The target is a glutaredoxin family protein from a Planctomycetota bacterium.

Target sequence: MKVLLYTRRGCHLCERVEEMLAFHAPTAVTMDVGTSPDLEHLFGTRVPVLEVNGRIAAEGQIDEQELLWHLGRPGTGAPTETKT

Starting nanobody, numbered sequentially along the chain: EVQLVESGGGLVEAGGSLRLSCVASGLTSDHNIMAWFRQVPGQEREFVSHIESNGRKKYYADSVKGRFTISRDNAKNAMYLQMNELKPDDTAVYYCAALSTDWGYSGTVTLQMFWGQGTQVTVSS

Structure prediction before any mutation:
């Protein structure tokens, strides 16, 4: 499983997702969008942006239940909302 | 080799419409973000719009909201920009761009930004 998080220094929402990934997917890669003007332009207002297996899975406010759903964890709290 | 080829530029009167196309070839990832940028000579390149790989999330610069519509046809590896209510200030070279995420064998990640050659849009009063 290939997990990438686009993040920014000083972003509180990003810090929360980074902490959750450190627990649940410690091999996940983080990419600081501040290192590239092109990444800043594409993602700078959207961080944190979660990519799983090459697809953007979630962004912005990502709670632990949604994160675990995208990580495919068995028996975890899959989202119960009506969204798909 | 990755190639992005823009088409659909030209000369149009103010208030008119144009549809830009960008056809991508050689992309090794099925999951990328495609974007339009524009540049007036002597100025920095300006973001116009971008669309994610599944076509669901679309983003626009404030200067084009309500007038431009970005869309994507993944079966054709193509991206489009419908430009309506064109103004002389929209005159620029329009560039197609793609951001690709490539994973290596050991979990190494490479991000690459690809650019087309540009297509000229000229809006006359």
């Amino acid at each position: 499983m290939k997990v990438l998080l686009y993040t920014r220094r000083g972003c509180h929402l990003c810090e929360r997702v980074e902490e959750m990934l450190a627990f649940h997917a410690p091999t996940a890669v983080t990419m600081d969008v501040g290192t590239s003007p092109d990444l800043e332009h594409l993602f700078g207002t959207r961080v944190p942006v979660l990519e799983v297996n090459g697809r953007i899975a979630a962004e912005g406010q990502i709670d632990e239940q949604e994160l675990l759903w995208h990580l495919g964890r068995p028996g975890t709290g899959a989202p119960t909302e009506t969204k798909t | 080799e990755v190639q992005l080829v823009e088409s659909g530029g030209g000369l149009v009167e103010a208030g008119g419409s144009l549809r830009l196309s960008c056809v991508a070839s050689g992309l090794t990832s099925d999951h990328n973000i495609m974007a339009w940028f524009r540049q007036v000579p002597g100025q920095e390149r300006e973001f116009v719009s971008h669309i994610e790989s599944n076509g669901r999330k679309k983003y626009y610069a404030d200067s084009v909201k309500g007038r431009f519509t970005i869309s994507r046809d993944n079966a054709k590896n193509a991206m489009y920009l419908q430009m309506n209510e064109l103004k002389p200030d929209d005159t620029a070279v329009y560039y197609c761009a793609a951001l690709s995420t490539d994973w290596g064998y050991s979990g190494t990640v490479t991000l690459q930004m690809f650019w087309g050659q540009g297509t000229q849009v000229t809006v006359s009063s």

All structures and changes in binding described here come from computation, not from measurement.

With the starting nanobody as the baseline, what do the CDR3 mutations W103Q and L111M do together?

Result: The variant is predicted to bind worse, so the baseline stays. Neither nanobody can be placed reliably on the target, which leaves no contacts to compare. Exchanging a large aromatic ring for a polar amide removes hydrophobic surface, but the methionine could also be responsible.

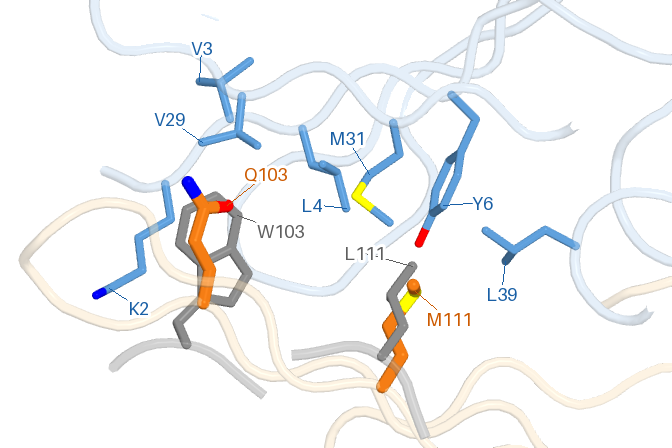
W103Q and L111M near target Leu4, Tyr6, Val29 and Met31, with old side chains gray, new ones orange and target residues blue. Throughout, dashed lines are the polar contacts of just the one model drawn; the text goes by what most predictions agree on, which may be fewer bonds.

What happens with Y59T in CDR2 and V109T in CDR3?

Result: The pair is expected to reduce affinity and is dropped. Threonine is much smaller than tyrosine and more polar than valine, but the binding geometry remains uncertain and neither mutation can be singled out.

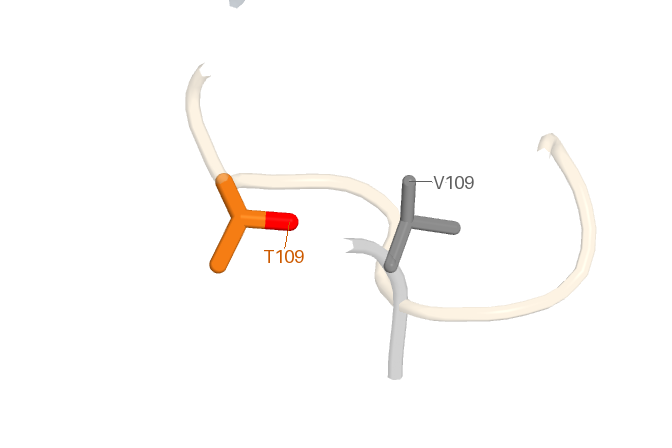
V109T, with the old binder laid onto the new pose and no target residue near enough to draw.

How does K57R in CDR2 affect binding?

Result: Predicted binding is about the same, and the baseline is kept. The lysine version has no dependable placement, whereas Arg57 lies against target Ile56 and hydrogen-bonds to the backbone of Ile56 and Ala57. It also comes close to the target's positive Arg55, and that repulsion may offset the hydrogen bonds.

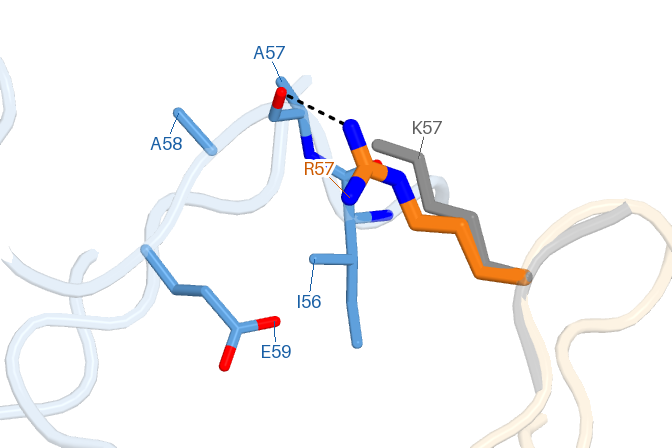
K57R beside target Ile56, Ala57, Ala58 and Glu59, with the old binder laid onto the new pose.

What follows from L111G in CDR3?

Result: This variant is predicted to bind worse and is set aside. Neither version docks convincingly, so contacts offer no explanation. Glycine removes a hydrophobic side chain and loosens the backbone, and either might matter.

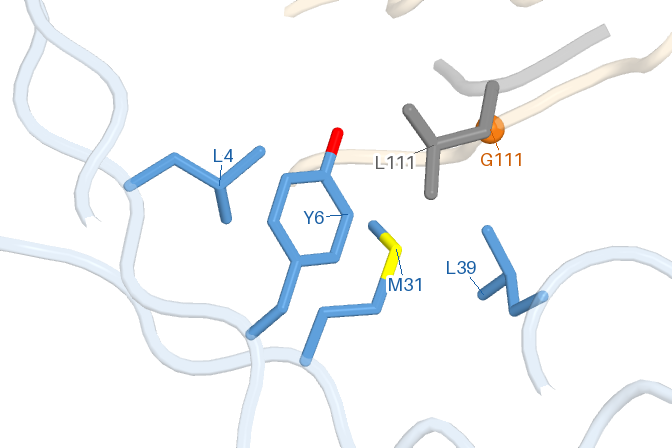
L111G near target Leu4, Tyr6, Met31 and Leu39.

What is the effect of adding a methyl group to CDR3 with G107A?

Result: Expected affinity hardly moves, and Gly107 stays. The position on the target is unresolved before and after, so the variant suggests only that the loop tolerates alanine here.

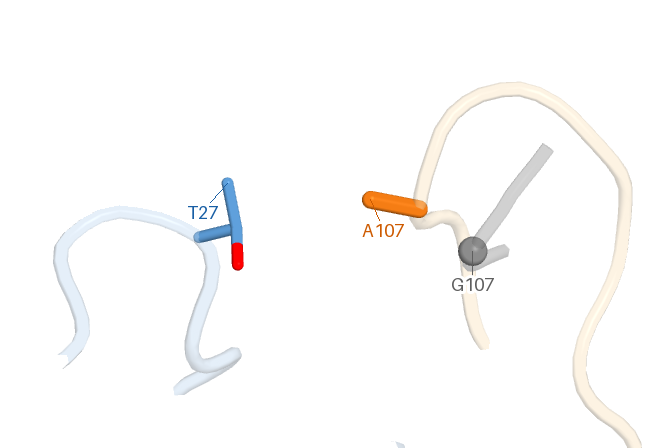
G107A near target Thr27.

How does T101N, also in CDR3, compare with the baseline?

Result: The two are predicted to bind about equally, so Thr101 is retained. One small polar side chain replaces another, and neither model is certain enough to assign it a partner.

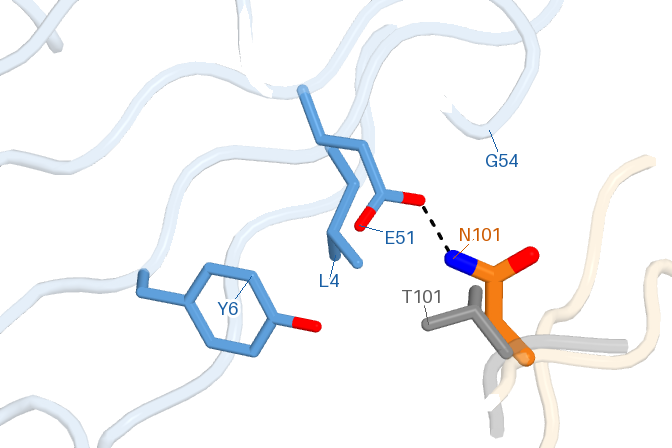
T101N near target Leu4, Tyr6, Glu51 and Gly54.

What do S53I and G55N do together in CDR2?

Result: The variant is predicted to bind better and becomes the baseline. The nanobody now has a credible placement, yet neither Ile53 nor Asn55 touches the target consistently. The benefit may be indirect, perhaps through the shape of CDR2, and cannot be assigned to either mutation alone.

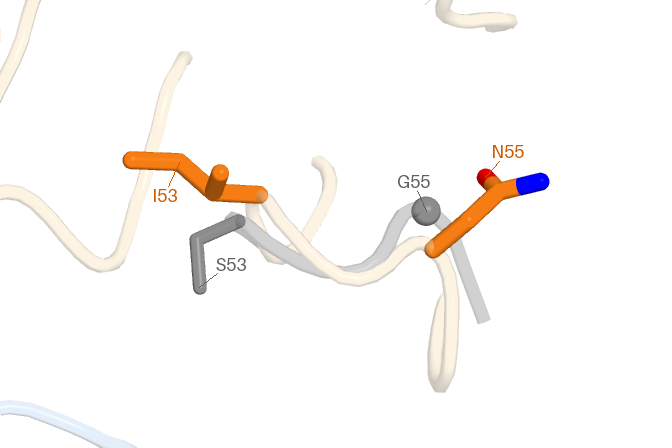
S53I and G55N, with no target residue near enough to draw.

What happens when I33G removes a side chain from CDR1?

Result: No real change in affinity is expected, and Ile33 stays. The isoleucine rests against target Phe43, while glycine makes no lasting contact. Binder Asn32 gains a hydrogen bond to target Tyr6, which may make up for the lost hydrophobic contact.

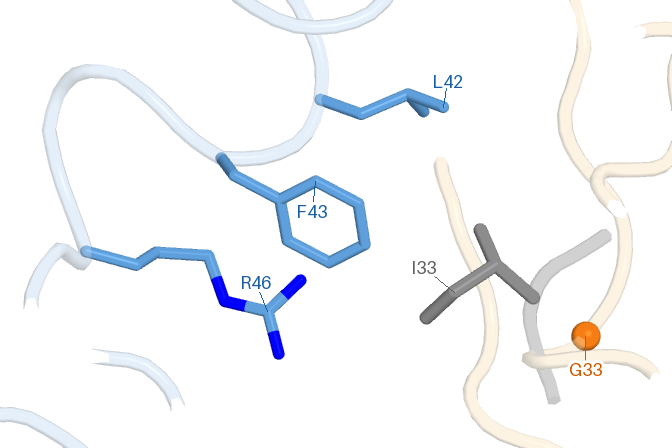
I33G near target Leu42, Phe43 and Arg46.

How does the nanobody respond to N32V in CDR1 with R56G in CDR2?

Result: It is predicted to bind much as before, so neither mutation is kept. Neither position engages the target steadily, before or after. Elsewhere, binder Phe47 meets target Leu42 and binder Asn54 hydrogen-bonds to the backbone of target Ile56, with no evident net gain.

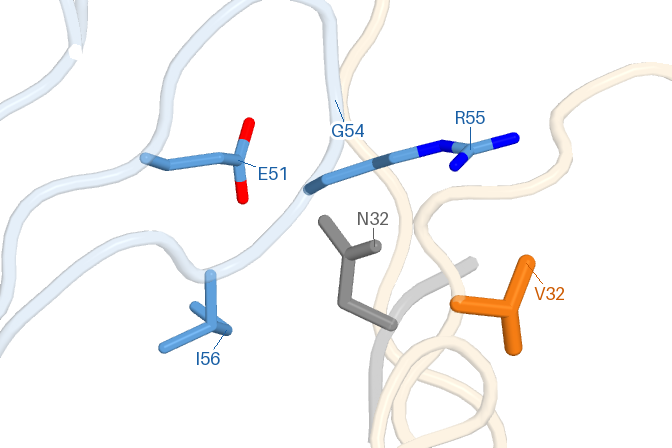
N32V near target Glu51, Gly54, Arg55 and Ile56.

What does T101S change in CDR3?

Result: Predicted affinity is essentially unchanged, and the baseline stands. Thr101 only grazes target Leu4, Tyr6 and Glu51, and serine keeps just the light touch on Glu51. As with asparagine, the neutral outcome suggests that threonine's methyl group contributes little.

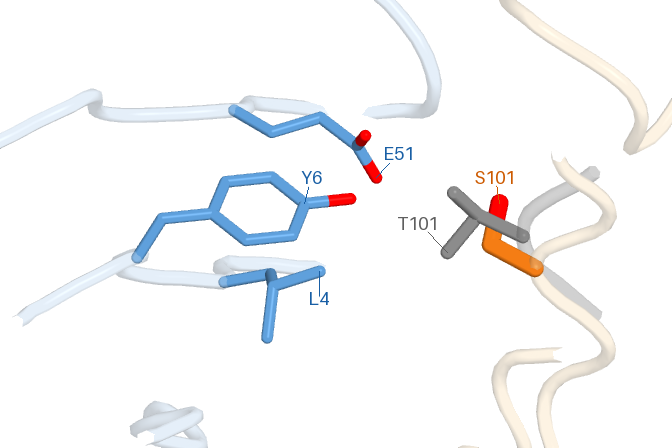
T101S near target Leu4, Tyr6 and Glu51.

What comes of combining D30Y and I33D in CDR1?

Result: The combination is expected to reduce affinity and is discarded. In the baseline, Asp30 brushes target Gly54 and Ile33 leans on target Phe43, but the variant has no reliable placement. Since glycine is tolerated at 33, losing the isoleucine seems an insufficient explanation. A charge beside Phe43 could be costly, as could the bulk of Tyr30.

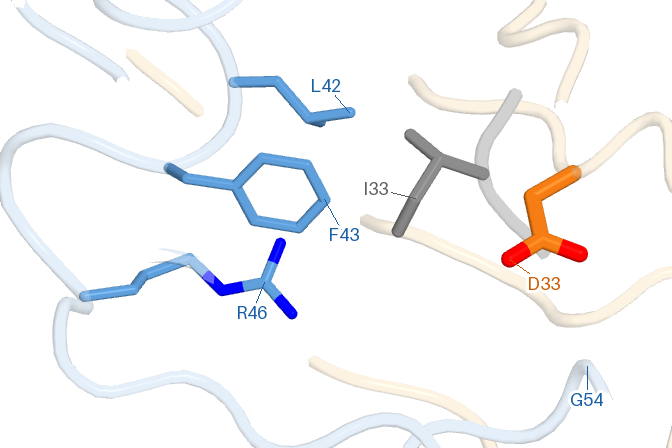
I33D near target Leu42, Phe43, Arg46 and Gly54.

How does L111I, which moves a branch point in a CDR3 side chain, affect binding?

Result: The variant is predicted to bind better, and Ile111 joins the baseline. Leucine contacts target Tyr6, Met31 and Leu39, while isoleucine contacts Leu4, Tyr6 and Met31, shifting toward the target's strands. Binder Ile33 also picks up target Ile56, and binder Phe47 picks up target Leu42. Branching nearer the backbone may seat the loop more snugly on this hydrophobic patch.

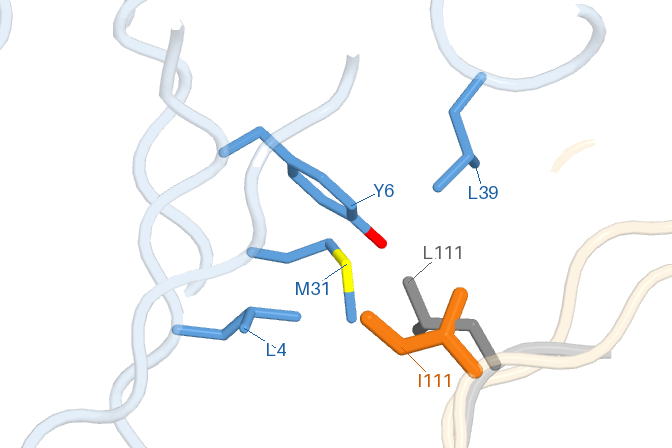
L111I against target Leu4, Tyr6, Met31 and Leu39.

What is the effect of L99K in CDR3?

Result: This variant is predicted to bind far worse, so Leu99 stays. The leucine nestles against Leu39, Leu42 and Phe43 on a target helix, and with lysine the model no longer settles on a placement. The likely cause is the cost of burying a charge among nonpolar side chains.

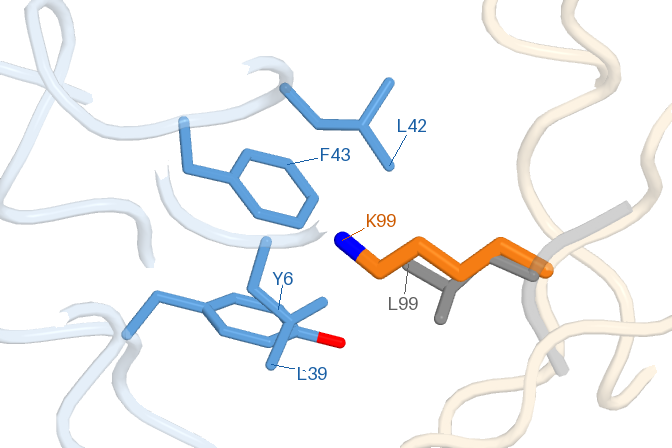
L99K near target Tyr6, Leu39, Leu42 and Phe43, with the variant laid onto the earlier design's pose.

What about L99F at the same position?

Result: The mutation is expected to reduce affinity and is not kept. Phenylalanine preserves the contacts with target Leu39, Leu42 and Phe43 and adds Tyr6. However, binder Ile33 loses target Ile56, and binder Ile111 loses target Leu4 and Tyr6. The larger ring probably displaces neighboring parts of the interface, so size appears to matter here as well as hydrophobicity.

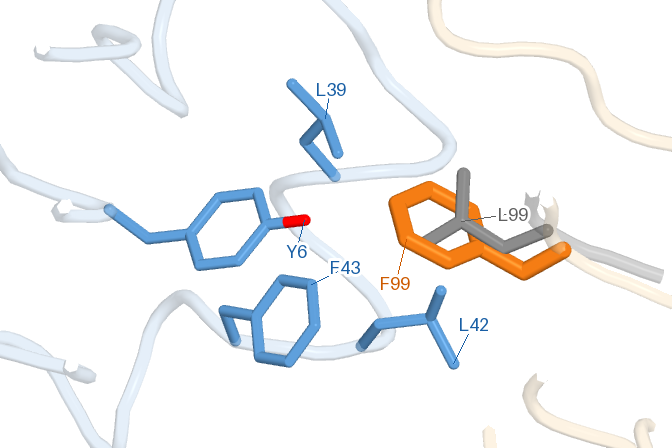
L99F against target Tyr6, Leu39, Leu42 and Phe43.

What does H31I do in CDR1?

Result: It is expected to enhance affinity and is carried into the baseline. His31 only skims target Gly54, and Ile31 has no consistent partner, so the contacts do not explain the gain. An effect on the loop's conformation is one possibility.

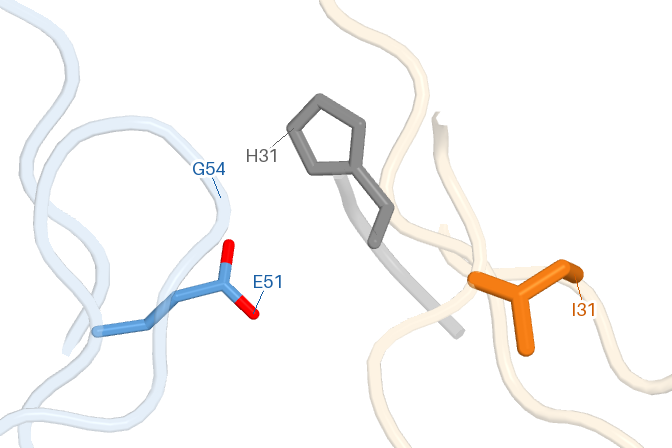
H31I near target Glu51 and Gly54.

How do A35L in CDR1 and Y59W in CDR2 fare together?

Result: The variant is predicted to bind worse, and both are dropped. Leu35 presses on target Leu42, which alanine hardly reaches, but binder Met113 loses its own contact with Leu42. Tyr59 lies along target Arg46 and hydrogen-bonds to Arg46 and Glu59, whereas tryptophan touches both without those bonds. Crowding at Leu42, the missing hydroxyl or both could account for the decline.

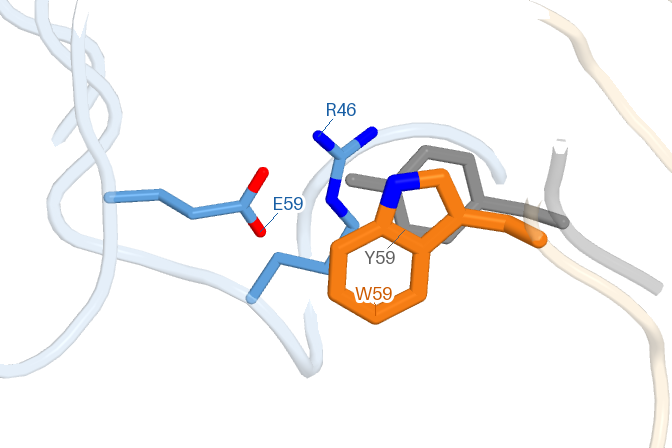
Y59W beside target Arg46 and Glu59.

What happens when I111V shortens this CDR3 side chain?

Result: Predicted binding stays level, and Ile111 remains. In the current baseline, isoleucine reaches target Leu4, Tyr6, Met31 and Leu39, and valine keeps all but Leu4. That contact therefore seems dispensable. The branch next to the backbone, which valine and isoleucine share and leucine lacks, may matter more.

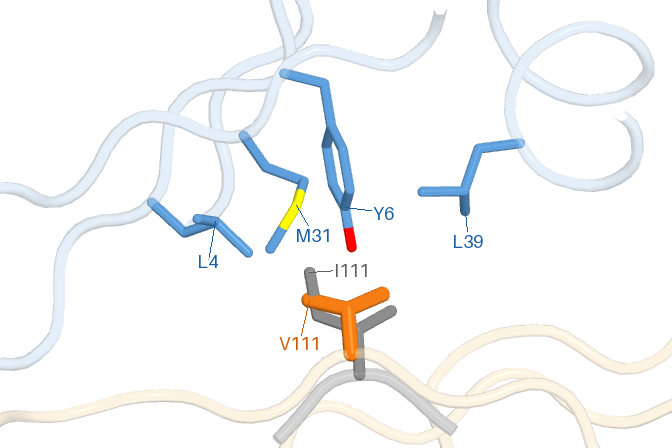
I111V against target Leu4, Tyr6, Met31 and Leu39.

What is the outcome of N32V in CDR1 paired with N54G in CDR2?

Result: The pair is expected to enhance affinity and becomes the baseline. Asn32 hydrogen-bonds to target Glu51, while Val32 instead fits against Glu51, Gly54 and Ile56. Binder Asn54 rests on target Arg55, which glycine scarcely reaches, and binder Asn55 gains a hydrogen bond to the backbone of target Ile56. Glycine may let CDR2 settle against that strand. N32V gives no gain when paired with R56G on an earlier baseline, so valine cannot be credited alone.

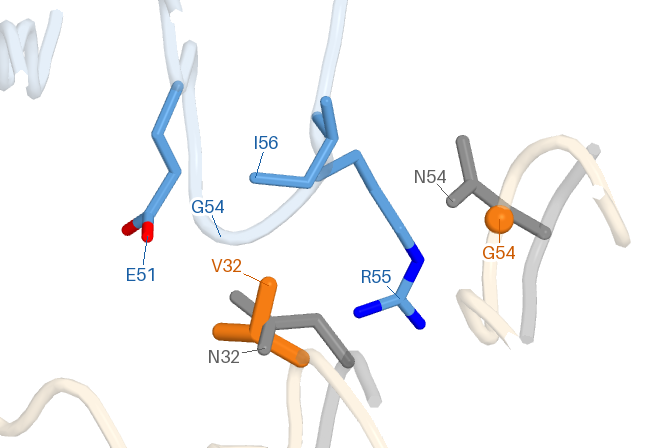
N32V and N54G near target Glu51, Gly54, Arg55 and Ile56.

The best design overall carries H31I, N32V, S53I, N54G, G55N and L111I. It is predicted to bind far better than the starting nanobody, with moderate confidence in the modelled interface.

Its sequence is: EVQLVESGGGLVEAGGSLRLSCVASGLTSDIVIMAWFRQVPGQEREFVSHIEIGNRKKYYADSVKGRFTISRDNAKNAMYLQMNELKPDDTAVYYCAALSTDWGYSGTVTIQMFWGQGTQVTVSS

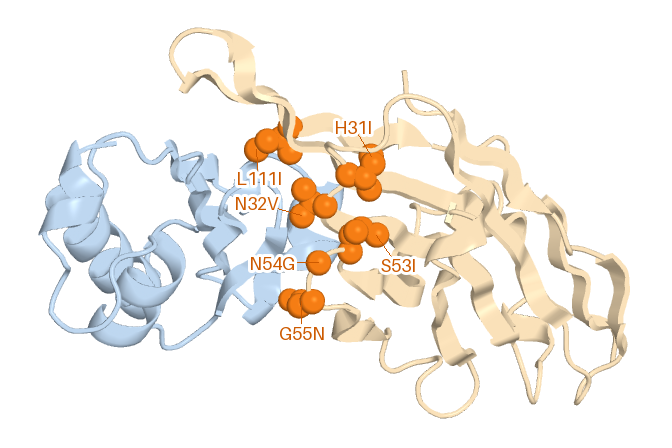
The whole final complex, with the target pale blue, the binder pale orange and side chains that differ from the start as orange spheres.

The predictions favor a binder that covers the target's hydrophobic helix face and neighboring strands with nonpolar side chains of the right size. Binder Leu99 meets target Leu39 and Phe43, and a medium aliphatic residue is preferred there. Position 111 favors isoleucine or valine against target Met31 and Leu39. Around them, binder Phe37, Phe47 and Met113 cover target Leu42, binder Ile33 touches target Phe43, and binder Trp103 spreads over target Lys2, Val3, Leu4 and Val29. Of these surrounding residues, only Ile33 is mutated alone, and it appears replaceable by glycine.

Polar partners line the rim in the model. Binder Arg45 forms a salt bridge with target Asp38, and binder Glu52 forms another with target Arg46, although it also sits near the like-charged target Glu59. Binder His50 and Tyr59 hydrogen-bond to target Arg46, with the tyrosine also bonding to Glu59. Along the target's strand, binder Val32 lies against Ile56 and binder Asn55 bonds to its backbone, while a small polar residue at binder position 101 suits target Glu51.

The predictions argue most strongly against lysine at binder position 99, and also against phenylalanine there and glycine at 111. Paired mutations give more tentative warnings against a charge at 33, extra bulk at 35, and replacing Tyr59 or Trp103. Added contacts help little if they come at the expense of the surrounding fit.